Scientist: The target is a DUF192 domain-containing protein from unclassified Chlamydiota: MYRSIFFLAFSFAFATQIQVGNEILTVEIAKTHETRAEGLMGREYLADGHGMLFIYEKEQRLVFWMKNTLIPLSIAFFDANKTCINVLDMELPIGKTLIRYRSTAPALYALEVPLGWFEKHGIDRGTKFTFLDQTNPIE

The starting design is a 93-residue minibinder: DELQKEMEDEVEDLQESLEDIMDYLFNSEEDEEQLKYRKKVRKFIEKEIKDYEKLIKKYSKSDSEESKKMLELSKDLRNIYKDYYYMIKLPEL

Structure prediction before any mutation:
């Protein structure tokens, strides 16, 4: 017995471009409880210049884990002014030890990218990101 | 502002409690006992979400400064519970 599930077509992550410091990233948006919980779990590849931007309803202390995550990542936390609070490298977990990766102050955003991308491009505390205007006709 | 500090403490206390639950679930073996605990935690979280949604509805009806603060707290706590609800998945069939 099969089911046609119209709602599955609306499960696609939103993608957009952001500028972080002097770099442009293409990011998937995770802004619902479901998409934030899933994150990049199960992904076997994340291209250079790509990432996931997590968006919360209100500034809060954020904690991330690498449960079920197959690729090493770096994470940056941003406050409501889109200013970077701190950056952490998140290595693949070894065994069952689960490391907590935290924002050091209340954050509204978190950005995950391939491991080392922030260091490579000089992105650290104080760096700002912005959403880029999209000029394509989306109709 | 004493109320504001208490509200911030309550949010922080909830977050810490849920983080401890996640540590247990992620670091323990996925046996029958852990599944039973996971189900119990998810059921508890569902009840908390429903209870806070009732409080959100209640406090949305008043313009008092206290009701506005309790609305804010209720939303914060409900949203934290919802994030953890989706992170605490039951085993798939």
């Amino acid at each position: 017995m099969y089911r046609s599930i119209f709602f599955l077509a609306f499960s696609f992550a939103f993608a957009t471009q952001i500028q972080v410091g002097n770099e442009i990233l293409t990011v998937e948006i995770a802004k619902t409880h479901e998409t934030r919980a899933e994150g990049l779990m199960g992904r076997e590849y994340l291209a250079d210049g790509h990432g996931m931007l997590f968006i919360y309803e209100k500034e809060q202390r954020l904690v991330f884990w690498m449960k079920n995550t197959l690729i090493p990542l770096s994470i940056a936390f941003f406050d409501a002014n889109k200013t970077c609070i701190n950056v952490l490298d998140m290595e693949l977990p070894i065994g069952k030890t689960l490391i907590r990766y935290r924002s050091t102050a209340p954050a509204l955003y978190a950005l995950e990218v391939p491991l080392g991308w922030f260091e490579k491009h000089g992105i650290d505390r104080g760096t700002k990101f912005t959403f880029l205007d999209q000029t394509n006709p989306i109709e | 502002d004493e109320l504001q500090k208490e509200m911030e403490d309550e949010v922080e206390d909830l977050q810490e409690s849920l983080e401890d639950i996640m540590d247990y679930l992620f670091n323990s073996e996925e046996d029958e006992e852990q599944l039973k605990y996971r189900k119990k935690v998810r059921k508890f979280i569902e009840k908390e979400i429903k209870d806070y949604e009732k409080l959100i509805k209640k406090y949305s009806k008043s313009d008092s400064e206290e009701s506005k603060k309790m609305l804010e707290l209720s939303k914060d706590l409900r949203n934290i519970y919802k994030d953890y609800y989706y992170m605490i998945k039951l085993p798939e069939l």

How does it sit?

Colleague: Every structure and outcome here is computed, and none is measured. On the binder's first helix, Glu19, Asp20 and Asp23 pair with target Arg100, while Met22 and Phe26 lie against target Trp65. Its third helix runs past target His33 and Arg36 and offers acidic side chains to target Lys58.

Scientist: The first step makes the binder replacements D20E, E30I and D76R. Asp20 pairs with target Arg100, Glu30 grazes target Lys67, and Asp76 forms a salt bridge with target Lys58. Is the variant predicted to bind more tightly?

Colleague: No, far less tightly in the prediction, so the start remains the running best. Glu20 only brushes Arg100, Ile30 has no lasting contact, and Arg76 just reaches target Glu59. The lost salt bridges probably matter, though no single replacement can be blamed.

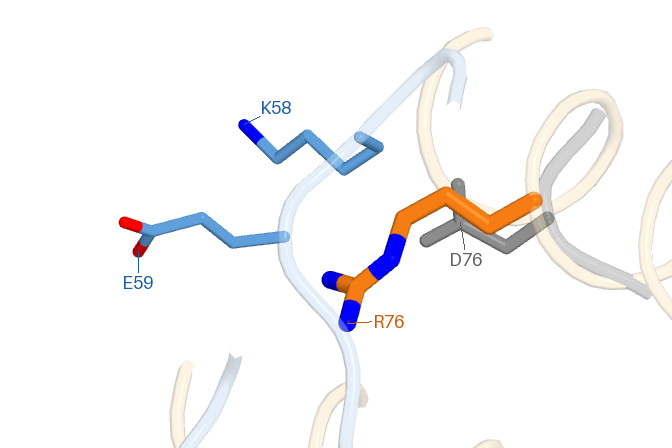
D76R near target Lys58 and Glu59, with the old side chain gray, the new one orange and target residues blue. Throughout, dashed lines are the polar contacts of just the one model drawn; the text counts only contacts that most of the models share.

Scientist: Would Q15S strengthen the modelled grip? Gln15 lightly touches target Arg61.

Colleague: No, the predicted grip weakens. Ser15 loses that touch, although binder Glu29 gains a salt bridge with target Lys96. Serine may be too short to reach.

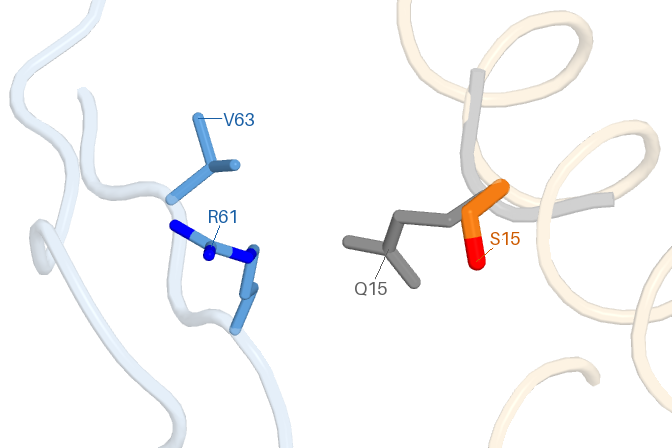
Q15S with target Arg61 and Val63.

Scientist: Ile80 skims target Gln60. Asp83 rests on and hydrogen-bonds to target His33, and pairs with target Arg36. Which way would I80F with D83E move predicted binding?

Colleague: Sharply downward, most likely. Phe80 finds no steady partner. Glu83 keeps the polar bonds but stops packing on His33, and binder Asp23 loses its bridge to target Arg100. Either larger side chain could be disturbing the fit.

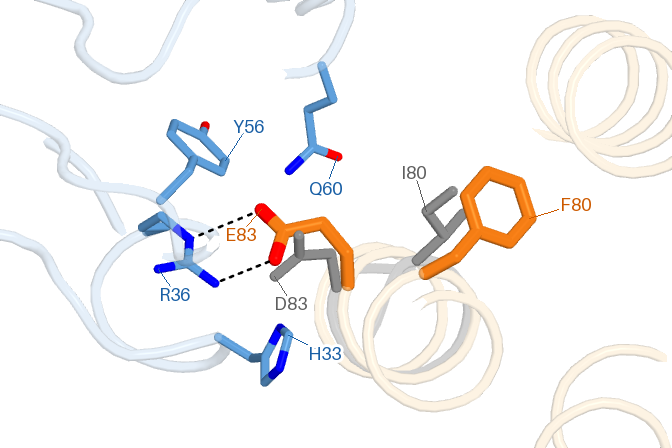
D83E and I80F with target His33, Arg36, Tyr56 and Gln60.

Scientist: How would N27L with N79Y fare? Asn27 hydrogen-bonds to the backbone of target Leu98, and Asn79 lies against target His33.

Colleague: Likely worse than the running best. Tyr79 spreads across target His33, Arg36, Tyr56 and Glu57, adding hydrogen bonds. But Leu27 cannot make the backbone bond, binder Glu19 leaves target Val63, and binder Asp20 loses its bridge to target Arg100. Those losses may outweigh the gains.

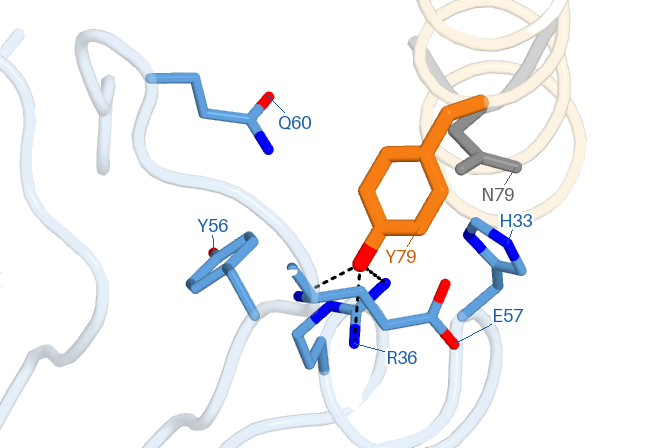
N79Y with target His33, Arg36, Tyr56, Glu57 and Gln60.

Scientist: Rate D83I for predicted affinity. It replaces the aspartate that engages target His33 and Arg36.

Colleague: Strongly negative, most likely. The variant cannot be placed reliably, so it has no contacts to interpret. Isoleucine offers neither charge nor hydrogen bonding, which suggests this site needs a polar partner.

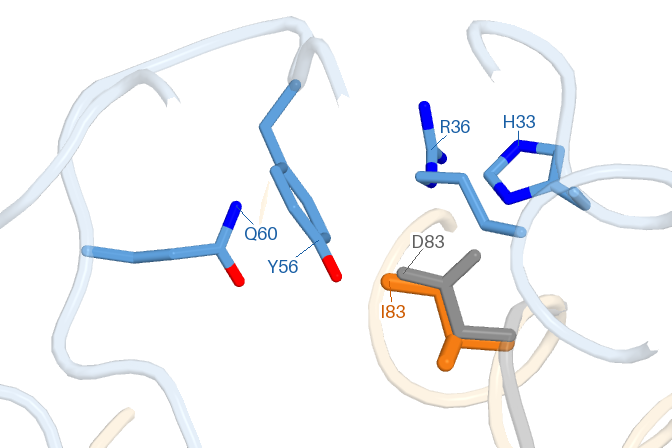
D83I laid onto the earlier design's pose, with target His33, Arg36, Tyr56 and Gln60.

Scientist: Next are L3F and S67D, where neither old residue steadily touches the target. Is the computed binding tighter?

Colleague: Yes, it is predicted to be tighter, and both carry forward into a new running best. Phe3 and Asp67 make no steady contact either, so the interface doesn't explain the gain.

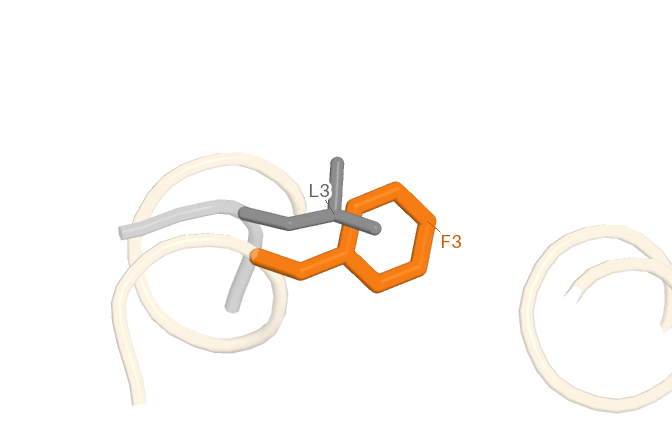
L3F, with no target residue near enough to draw.

Scientist: Would D76T be expected to strengthen the grip? Asp76 both packs and pairs with target Lys58.

Colleague: No, it greatly weakens the modelled grip. Thr76 hardly reaches the lysine. This replacement stands alone, so losing the charge pair is a likely cause.

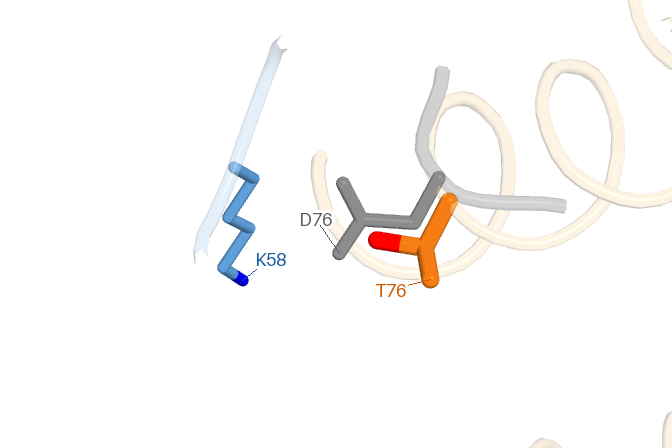
D76T beside target Lys58.

Scientist: Suppose the running best acquires E30L and K82E. Glu30 brushes target Lys67, and Lys82 leans on target His33. Where does predicted binding go?

Colleague: Probably a long way down. Leu30 has no stable contact, while Glu82 still leans on His33. Binder Glu19 loses the packing on target Trp65 that it has in the running best. The charge reversal near target Glu34 might hurt, but the replacements can't be separated.

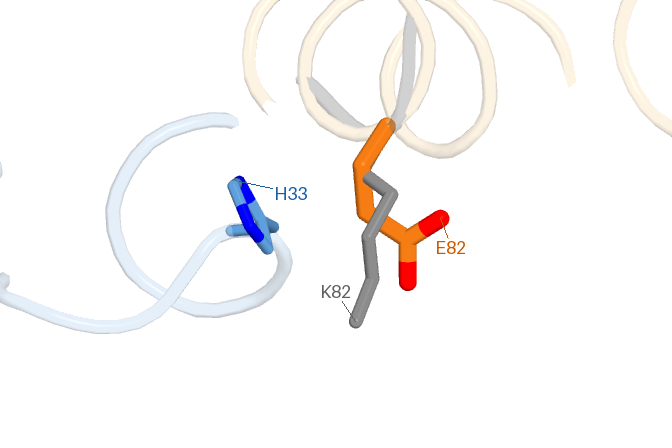
K82E beside target His33.

Scientist: How would F26L, N27L and Y86W fare together? Phe26 covers target Trp65, Lys67 and Leu98, Asn27 bonds to that leucine's backbone, and Tyr86 covers target His33 and Glu34.

Colleague: Likely worse. Leu26 and Trp86 keep the same partners, while Leu27 trades the hydrogen bond for packing. Both variants with Leu27 lose that bond and fall behind, which hints at its value without isolating it.

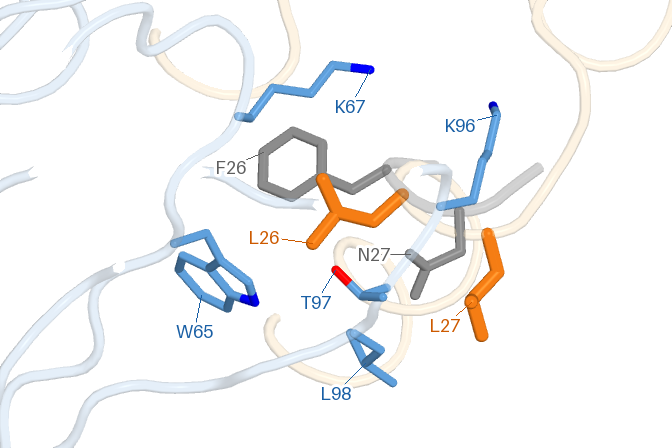
F26L and N27L with target Trp65, Lys67, Lys96, Thr97 and Leu98.

Scientist: Rate E19M, N27D and D67S. Glu19 packs on target Val63 and Trp65 and pairs with target Arg100 and Arg102. Asn27 has its backbone bond, and Asp67 has no steady partner.

Colleague: Very negative, by the prediction. Met19 keeps the packing and its backbone bonds to Arg100, but its salt bridges vanish, with binder Glu16 taking up both arginines. Asp27, whose side chain can't donate a hydrogen bond, only grazes target Lys96, and Ser67 stays out of contact. Binder Phe26 and Tyr84 also lose packing, so the damage may be shared.

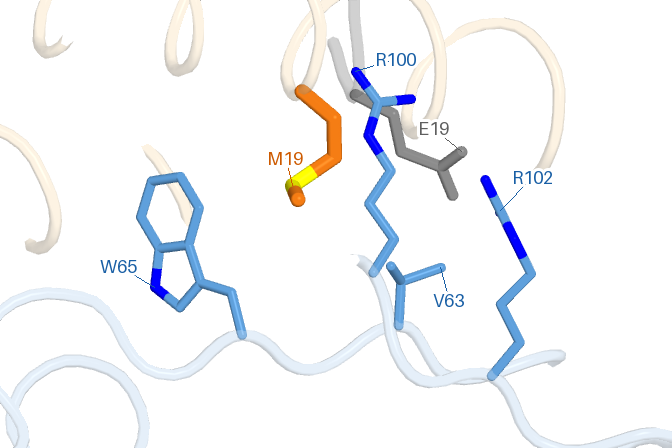
E19M with target Val63, Trp65, Arg100 and Arg102.

Scientist: Is the variant with E19D, N27D and D76E predicted to bind more tightly? The old residues hold the target's arginine pair and neighboring nonpolar patch, its Leu98 backbone and its Lys58, respectively.

Colleague: No, much less tightly, as modelled. Asp19 keeps both salt bridges but no longer packs on target Val63 or Trp65. Asp27 again misses the backbone, while Glu76 keeps its hold on Lys58. Charge alone may not suffice at position 19, though N27D clouds that reading.

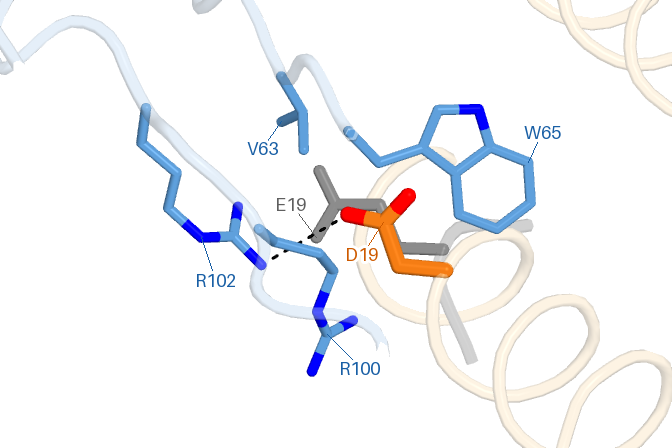
E19D with target Val63, Trp65, Arg100 and Arg102.

Scientist: Would E19M with I80Q strengthen the predicted grip? Glu19 bridges the target arginines, and Ile80 just skims target Gln60.

Colleague: No, the computed grip is weaker. Gln80 hydrogen-bonds to Gln60, and binder Glu16 again takes up the arginines as Met19 packs nearby. Binder Asp23 loses its bridge to target Arg100, so the compensation looks incomplete.

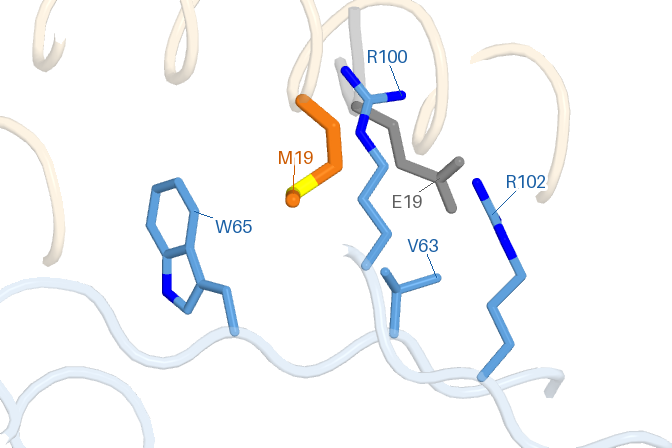
E19M shown with target Val63, Trp65, Arg100 and Arg102.

Scientist: And with E19M alone, replacing that same arginine-bridging glutamate, which way does modelled binding move?

Colleague: Steeply downward, most likely. Met19 packs on target Val63, Trp65 and Arg100, but its salt bridges go, as does binder Asp23's. Packing apparently cannot replace the charge. The previous step's milder loss suggests I80Q helps in that setting.

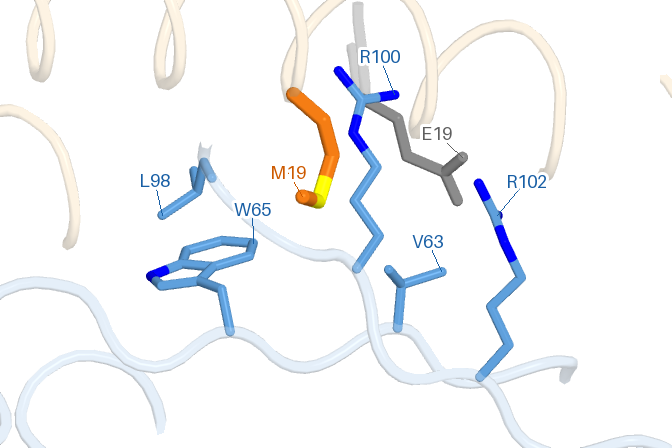
E19M with target Val63, Trp65, Leu98, Arg100 and Arg102.

Scientist: How would R38M fare? Arg38, on the binder's second helix, has no lasting target contact.

Colleague: Likely better, and it joins the running best. Met38 makes no steady contact either, but binder Asn27 now packs on target Leu98. The effect seems indirect, perhaps through the binder's shape or its reduced positive charge facing a site rich in arginine and lysine.

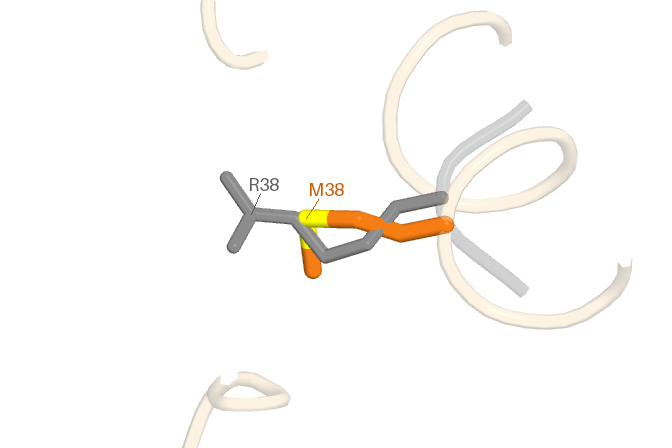
R38M, with no target residue close enough to show.

Scientist: Rate E19R. Glu19 still lies on target Val63 and Trp65, paired with target Arg100 and Arg102.

Colleague: Heavily negative, most likely, and no trustworthy binding arrangement emerges. Repulsion from the target arginines is a plausible reason, consistent with the cost of simply removing the acid.

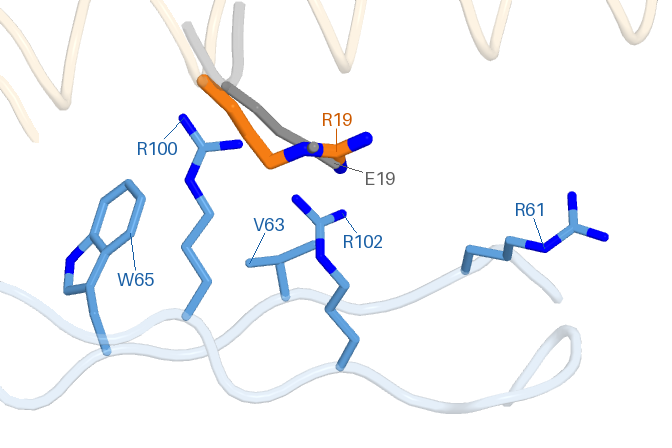
E19R with target Arg61, Val63, Trp65, Arg100 and Arg102.

Scientist: Are D31N, L35I and P91M expected to tighten binding? They sit in a loop, the second helix and the third helix, and none of the old residues steadily meets the target.

Colleague: Yes, tighter binding is predicted, and all three enter the running best. The new residues stay out of steady contact, but binder Leu90 now packs on target Ala37 and Glu38, and binder Glu19 on target Arg100. Binder Glu30 loses a bridge to target Lys67, and binder Asp83 its packing on target His33. Removing proline may steady the helix beside Leu90, though no variant isolates that.

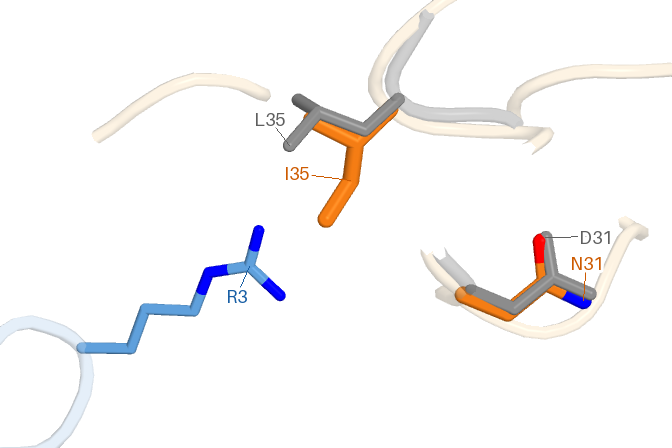
L35I and D31N with target Arg3.

Scientist: Would D20L, E72P and E92D strengthen the modelled grip? Asp20 pairs with target Arg100, Glu72 pairs with target Lys58, and Glu92 has no steady partner.

Colleague: No, the expected grip is far weaker. Leu20 merely brushes Arg100, and neither Pro72 nor Asp92 holds the target. Lost salt bridges and a proline within a helix could both contribute.

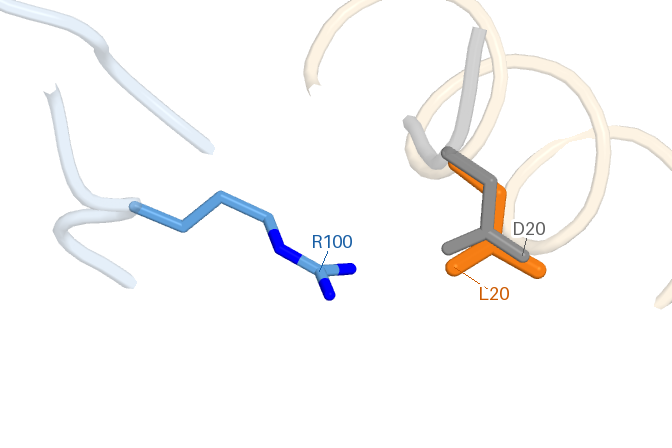
D20L beside target Arg100.

Scientist: Which design comes out best overall?

Colleague: The one carrying L3F, D31N, L35I, R38M, S67D and P91M. It is predicted to bind far better than the start, with a confidently modelled interface, although none of those replacements steadily touches the target.

Its sequence is: DEFQKEMEDEVEDLQESLEDIMDYLFNSEENEEQIKYMKKVRKFIEKEIKDYEKLIKKYSKSDSEEDKKMLELSKDLRNIYKDYYYMIKLMEL

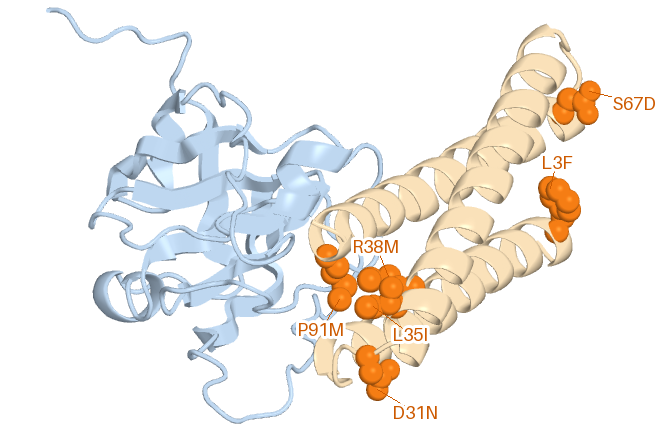
The whole final complex, with the target pale blue, the binder pale orange and side chains that differ from the start as orange spheres.

Scientist: So what does this target want from a binder?

Colleague: The predictions favor acids facing its positive charges: binder Glu19, Asp20 and Asp23 at target Arg100, with Glu19 also reaching Arg102, binder Glu72 and Asp76 at target Lys58, and binder Asp83 at target His33 and Arg36. Single replacements support positions 19, 76 and 83 most directly, along with keeping Gln15 near target Arg61.

The best model also covers target Trp65 with the bulky binder side chains Met22, Phe26, Tyr84 and Met87. Binder Tyr86 and Leu90 pack along the target helix bearing His33 and Ala37, and binder Asn27 supplies a hydrogen bond to the backbone of target Leu98.

The predictions argue against neutralizing or reversing the interface acids and, less firmly, against changing their length or replacing Asn27. They favor keeping that contact surface and seeking gains in the scaffold around it.